# Mutational analysis of a nanobody designed against a PadR-family protein

The target was the transcription regulator PadR N-terminal domain-containing protein from unclassified Candidatus Epulonipiscium.

Target sequence: MNTQLLILQLLSKQDMYGYEMIEELKVKSGEAFDLKVGTLYPLLHKLEINGHVKSYERVTETNKVRKYYSLTPKGEKLLGIQKSDWKKYMTAVQKVLGSNIYE

Starting nanobody, numbered sequentially along the chain: EVQLVESGGGLVQAGGSLGLSCSASGLTVSDVPMGWYRQAPGKQREFVARIMVSGRTDYADTVKGRFTISRDNAKNTVYLQMNSLKPEDTAVYYCSSYRSRYDEYWGQGTLVTVSS

The two are predicted to dock like this:
């Protein structure tokens, strides 16, 4: 599973805090993905250090202060590259399996 | 220009029900998170409910089980169904949208009065 691709995609649609990303990914995938905080936060840290996301504090809908993440222009570029790479990967897997697994 | 227009407010007796609508223009309700807030006289505005793009919903503890947020994408409208109303639900109800720190909008509000 390409967790980075999925997080970048979520952030391309709206700014989110960490638990929000976990819940949105779970709902959007029909509960196929259950991202853990121990995986998510190191990834967000890496993305921020590399300039792909920025963080800021905001009061949430539940009146709690949370750290929100925003996708940067550099992050948008990485998302595009990751989408292209995923498409190539899916094509390669299909060739190895020898049939269209989506039929 | 984004506009959010609330309707459906009015006077209702305690224990009753009322449905609010928020008609949107300049944005598509299925593409952004939508929410409801309320402000009672002399109090700060507080969160009531929201619906995410994914369809996931969140509610304030004070309204859970009584209020339901929903949307109709064909009408570009968000709803708040309020059941088992209490006098403490009396407030001006606001429709809102928040996508990012630069993309946040509010309606003018609709008054809901719950009499005992």

All structures and binding outcomes described here were computed, and none was measured experimentally.

## 1. S54G

The CDR2 mutation S54G gave a poorer predicted binder than the starting nanobody, which remained the template. Glycine removed a hydroxyl group and would have loosened the loop, but neither protein could be placed reliably on the target, so no contact could account for the difference.

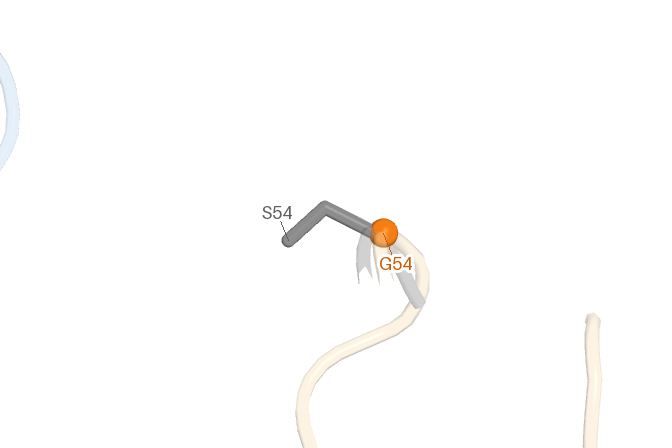
S54G, with the old binder laid onto the new pose, the old side chain gray and the new residue orange; target residues, blue in other close-ups, are too distant to be drawn. Here and below, any dashes link polar atoms that lie close in one sampled model; the text counts only contacts that most of the models share.

## 2. S54Y

Tyrosine at the same position, S54Y, left predicted affinity essentially unchanged. The binding mode was uncertain with either the small serine or the large aromatic ring, and the starting sequence was retained.

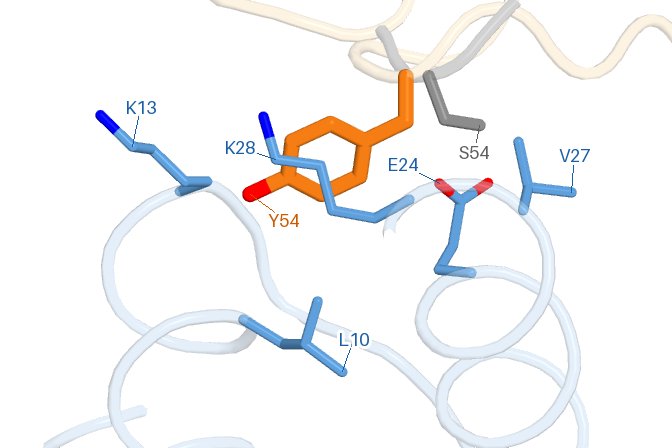
S54Y, shown with target residues Leu10, Lys13, Glu24, Val27 and Lys28.

## 3. P33A

In CDR1, P33A produced a predicted gain and became the template. Whereas the Pro33 nanobody had no dependable position on the target, the mutant adopted a defined one, in which the backbone of Ala33 hydrogen-bonded to target Gln14. Proline lacks an amide hydrogen and restricts the main chain, so its removal may have supplied either the donor or the geometry for this bond.

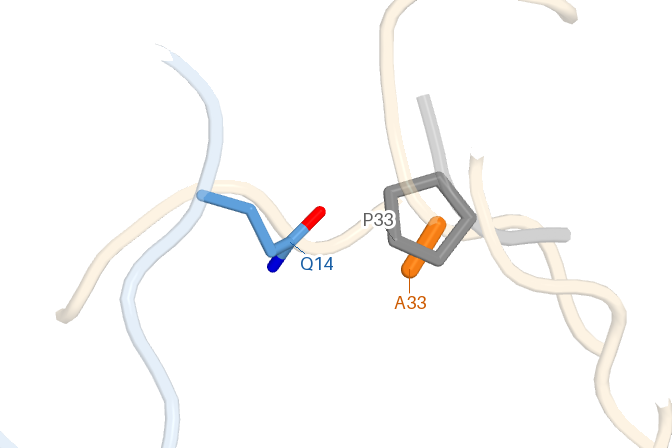
The P33A site and target Gln14.

## 4. Y98F

The CDR3 mutant Y98F was superior by the score and was carried forward. Tyr98 had hydrogen-bonded to target Tyr56 and rested against Arg58. Phe98 gave up that bond but lay against target Asp15, Arg58 and Tyr68, keeping its backbone bond to Gln14.

Elsewhere, binder Arg101 gained a backbone hydrogen bond to target Asp15, and binder Ser54 and Arg56 met target Lys28 and Val27, respectively, although binder Arg99 lost its backbone bond to Gln14. Removing the hydroxyl probably let the ring settle more closely, with the loops adjusting around it.

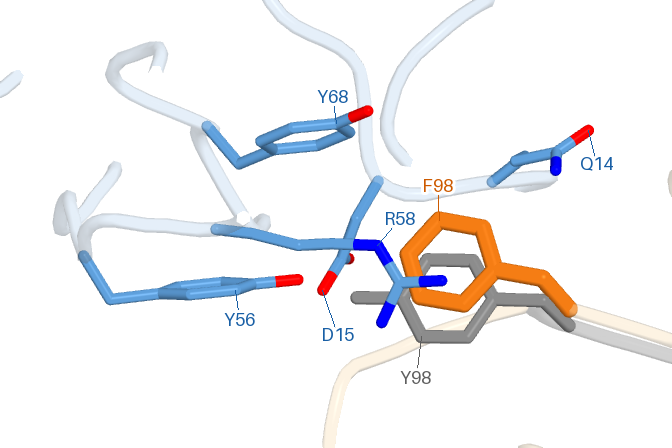
Y98F among target residues Gln14, Asp15, Tyr56, Arg58 and Tyr68.

## 5. F98W

Predicted affinity decreased when the ring was enlarged by F98W. Trp98 preserved the contacts of Phe98 and also pressed against target Gln14, while binder Ser100 came to rest on target Asp15. However, the backbone of binder Arg101 no longer bonded to Asp15. The indole may have displaced the neighboring loop at a cost that extra packing could not repay, and Phe98 was kept.

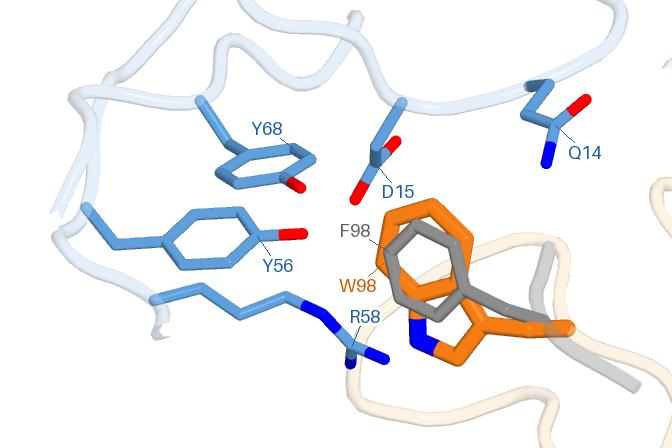
F98W, with Gln14, Asp15, Tyr56, Arg58 and Tyr68 of the target.

## 6. R99Q

R99Q, in CDR3, caused a large predicted loss. Like arginine, Gln99 paired its backbone with that of target Asp15, and it added a hydrogen bond to the backbone of target Lys13. Binder Arg50 also gained a bond to target Tyr17. Against this, binder Phe98 lost its backbone bond to Gln14, and binder Ser54 parted from Lys28.

These exchanges did not readily explain so large an effect. Removal of a positive charge near the target's acidic Asp15 may have contributed.

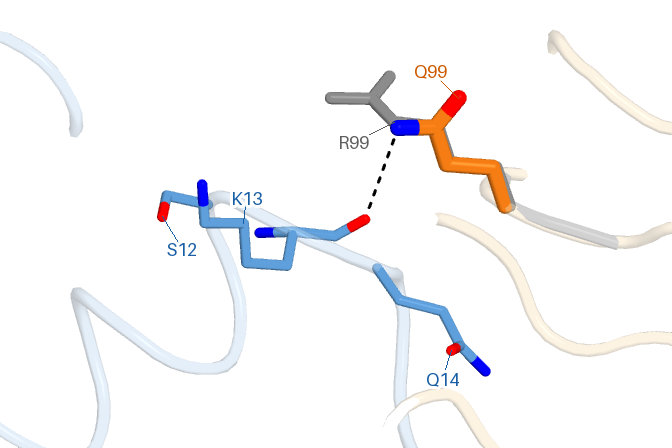
R99Q beside target residues Ser12, Lys13 and Gln14.

## 7. S100I

The S100I mutant was far inferior to the template by the score. Ser100 in CDR3 had only grazed target Asp15 and Tyr56, yet with isoleucine the complex could no longer be modelled with confidence. A bulky, β-branched side chain may have crowded the target or distorted the loop, suggesting that even a residue with little contact can be tightly constrained.

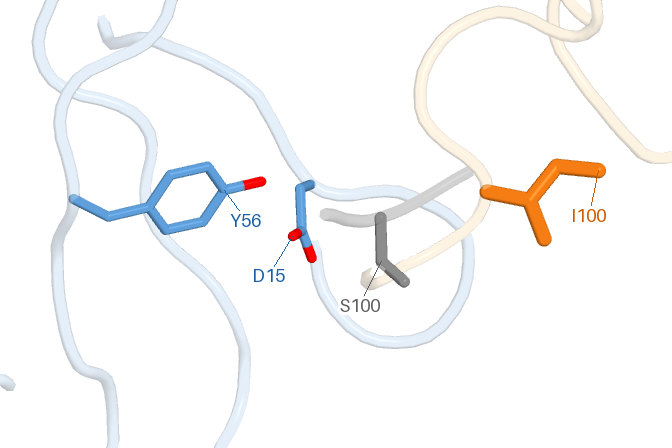
The S100I mutant laid onto the template's pose, with target Asp15 and Tyr56.

## 8. E104H

A predicted loss followed the CDR3 mutation E104H. Glu104 had formed a salt bridge with target Arg58, which histidine scarcely reached. A largely neutral imidazole offers little of a carboxylate's attraction for arginine, so the missing ion pair was the likely cause.

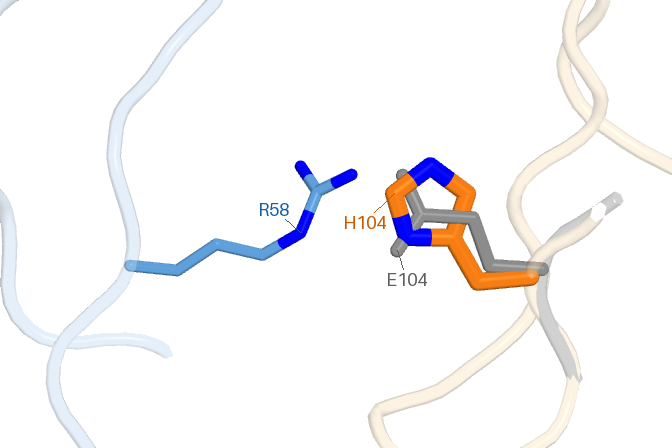
E104H and target Arg58.

## 9. S54G

Introduced into the template carrying P33A and Y98F, S54G again decreased predicted affinity. Here Ser54 had hydrogen-bonded to target Glu24 and leaned on Lys28, whereas glycine made no persistent contact.

The effects spread. Binder Met52 and Arg56 drew away from target Glu24 and Glu23, respectively, and binder Phe98 exchanged its backbone bond to Gln14 for packing. A new backbone bond from binder Phe47 to target Asn63 evidently did not compensate. The serine hydroxyl appeared to help hold CDR2 against the target helix.

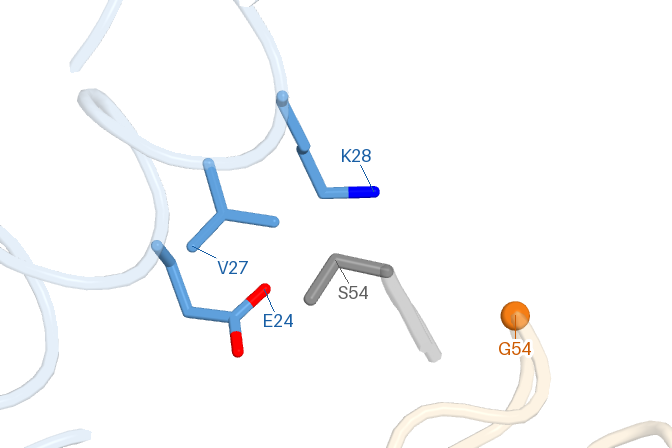
S54G, shown with target residues Glu24, Val27 and Lys28.

## 10. R101I

R101I, in CDR3, yielded a much poorer predicted binder. Arg101 had lain against target Tyr56 while its backbone hydrogen-bonded to Asp15 and Tyr56. Isoleucine maintained the contact with the ring but neither bond, which suggested that hydrophobic contact could not substitute for a well-positioned main chain.

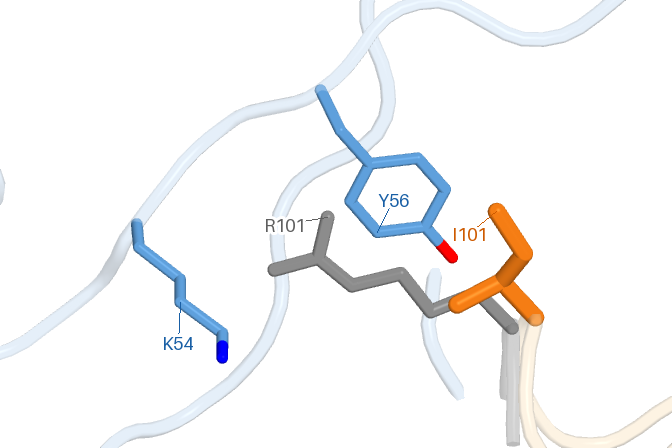
R101I next to target Lys54 and Tyr56.

## 11. R56H

The CDR2 mutant R56H was inferior by the score. Arg56 had stretched along target Glu23 and Val27 and formed a salt bridge with Glu24; histidine retained only the Val27 contact. The small ring apparently surrendered the charge interaction without providing enough surface in return.

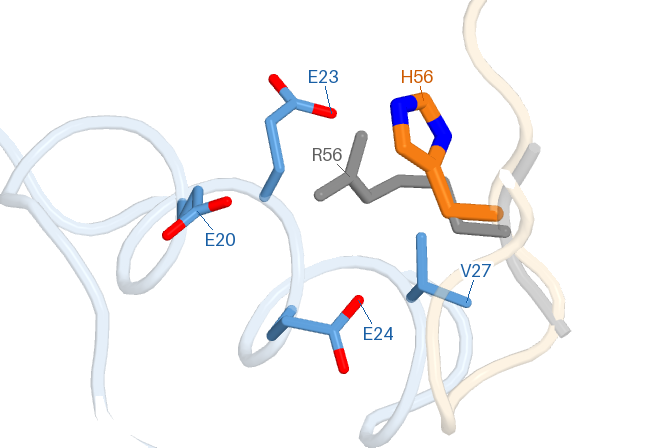
R56H with target residues Glu20, Glu23, Glu24 and Val27.

## 12. R50Q

Predicted affinity decreased sharply with R50Q in CDR2. Arg50 had formed salt bridges with target Glu20, on a helix, and Glu61, on a strand, also lying against the latter. The shorter, neutral glutamine made only glancing contact with either. This acidic pair seemed to require a long, positively charged partner.

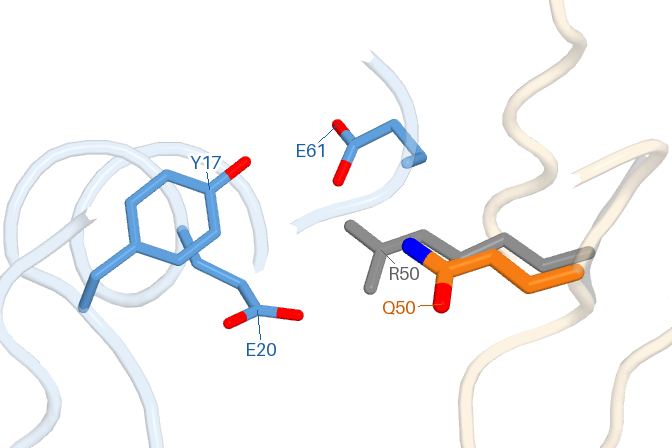
R50Q with target residues Tyr17, Glu20 and Glu61.

## 13. R101A

Truncation of binder Arg101 by R101A led to a large predicted loss. Alanine kept both the packing and the backbone bond with target Tyr56, but lost the backbone bond to Asp15. Binder Arg50 gained a hydrogen bond to target Tyr17, and binder Asp58 was no longer close to the like-charged target Glu61, yet neither change rescued the mutant.

Both isoleucine and alanine had thus forfeited the Asp15 bond and the positive charge. Either could have underlain the results, and Arg101 stayed in the template.

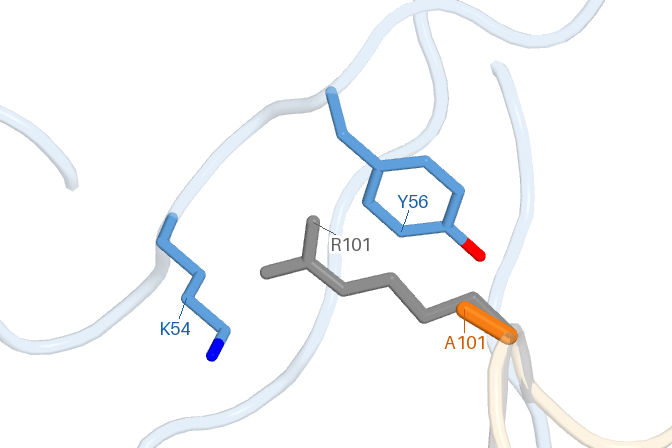
R101A next to target Lys54 and Tyr56.

## 14. V53L

The conservative CDR2 mutation V53L increased predicted affinity and was incorporated into the template. Val53 had only brushed target Gln14, whereas leucine, with its longer reach, fitted against it. Binder Arg99 also recovered its backbone bond to Gln14, although binder Ser54 lost its packing with target Lys28. Closer enclosure of Gln14 plausibly accounted for the gain.

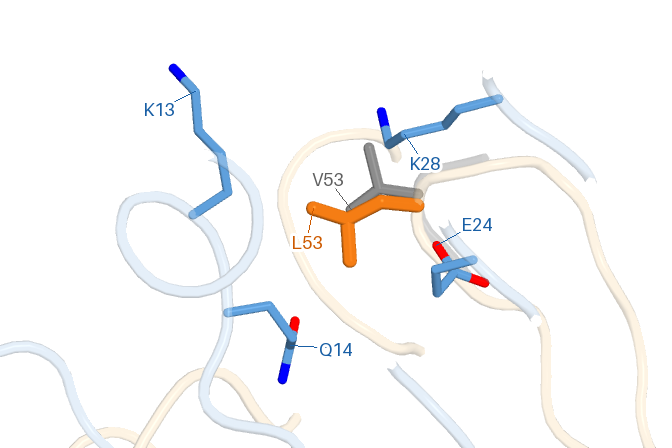
V53L among target residues Lys13, Gln14, Glu24 and Lys28.

## 15. R56W

R56W gave a better predicted binder, which became the template. The arginine's salt bridge with target Glu24 and its contact with Val27 disappeared, and Trp56 instead spread across Tyr19, Glu20 and Glu23. Binder Arg50 additionally settled against target Tyr17, and binder Met52 against Glu20.

Histidine had also lost the salt bridge, but had gained nothing. The broader indole probably covered enough of the helix, including the aliphatic portions of its glutamates, to outweigh the ion pair.

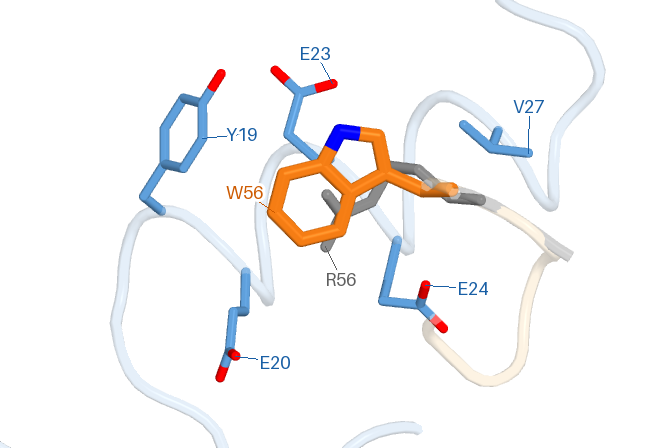
R56W with target residues Tyr19, Glu20, Glu23, Glu24 and Val27.

## 16. F98L

With F98L, the nanobody was inferior to the template by the score. Leu98 kept the backbone bond to target Gln14 but lost the ring's contacts with Asp15, Arg58 and Tyr68. Binder Arg50 disengaged from target Tyr17, and binder Phe47 traded its contact with Glu61 for a main-chain bond with target Thr60.

New packing of binder Ala33 against Gln14 and binder Met52 against target Met16 did not offset these changes. The site appeared to favor a flat aromatic ring over aliphatic bulk.

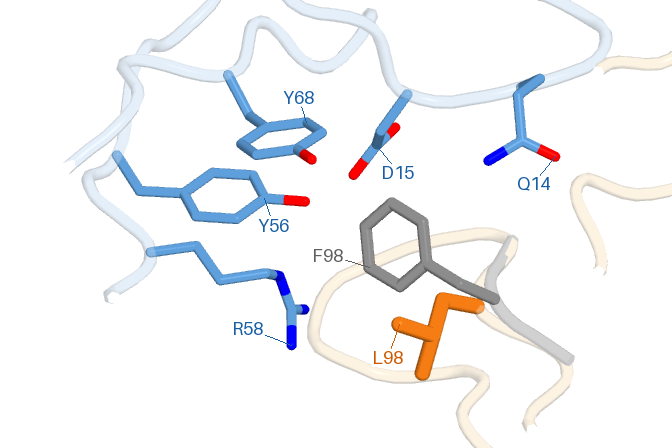
F98L among target residues Gln14, Asp15, Tyr56, Arg58 and Tyr68.

## 17. V32Q

The CDR1 mutation V32Q made no appreciable difference to predicted affinity and was not adopted. Valine and glutamine each made only marginal contact with target Gln14, consistent with a peripheral side chain that contributed little.

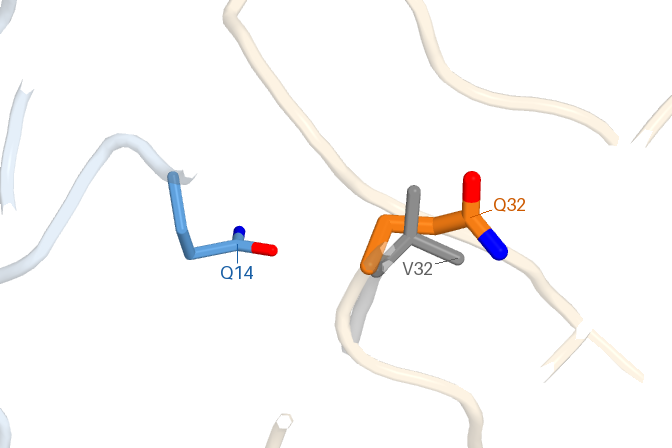
The V32Q site and target Gln14.

## The resulting design and the preferences of the target

The best design combined P33A, V53L, R56W and Y98F. It was a far better predicted binder than the starting nanobody, and its interface was modelled with confidence.

Final sequence: EVQLVESGGGLVQAGGSLGLSCSASGLTVSDVAMGWYRQAPGKQREFVARIMLSGWTDYADTVKGRFTISRDNAKNTVYLQMNSLKPEDTAVYYCSSFRSRYDEYWGQGTLVTVSS

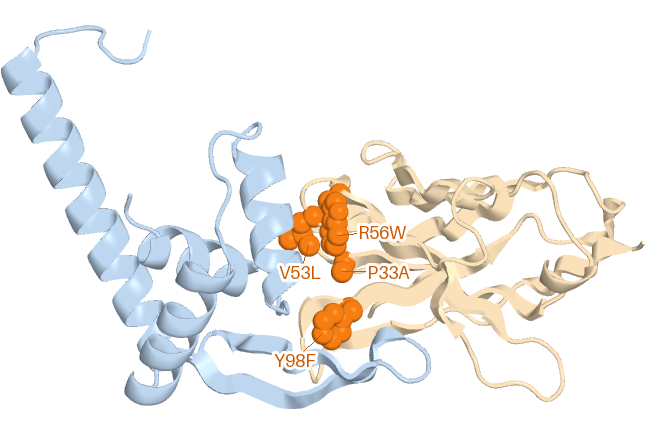
The final complex, with the target pale blue, the binder pale orange and the side chains that differ from the start as orange spheres.

The predictions favored a binder that engaged the target's Gln14–Asp15 loop through main-chain hydrogen bonds, supplied by Ala33, Phe98, Arg99 and Arg101, with Leu53 flanking Gln14. This arrangement was best served by alanine rather than proline at 33, arginine at 99 and 101, and the small serine at 100. Against target Arg58 and Tyr68, phenylalanine at binder position 98 was preferred to tyrosine, tryptophan or leucine, while an acidic residue at 104 complemented the charge of Arg58.

Along the target's acidic helix, the models favored a long cation at binder position 50 to pair with Glu20, a small hydroxyl at 54 to bond with Glu24, and a broad aromatic ring at 56. Binder Met52 and framework Phe47 added packing, though neither was varied. The changes to avoid, by these predictions, were removal of the charges at 50, 99, 101 or 104, glycine at 54, histidine at 56 and branched bulk at 100.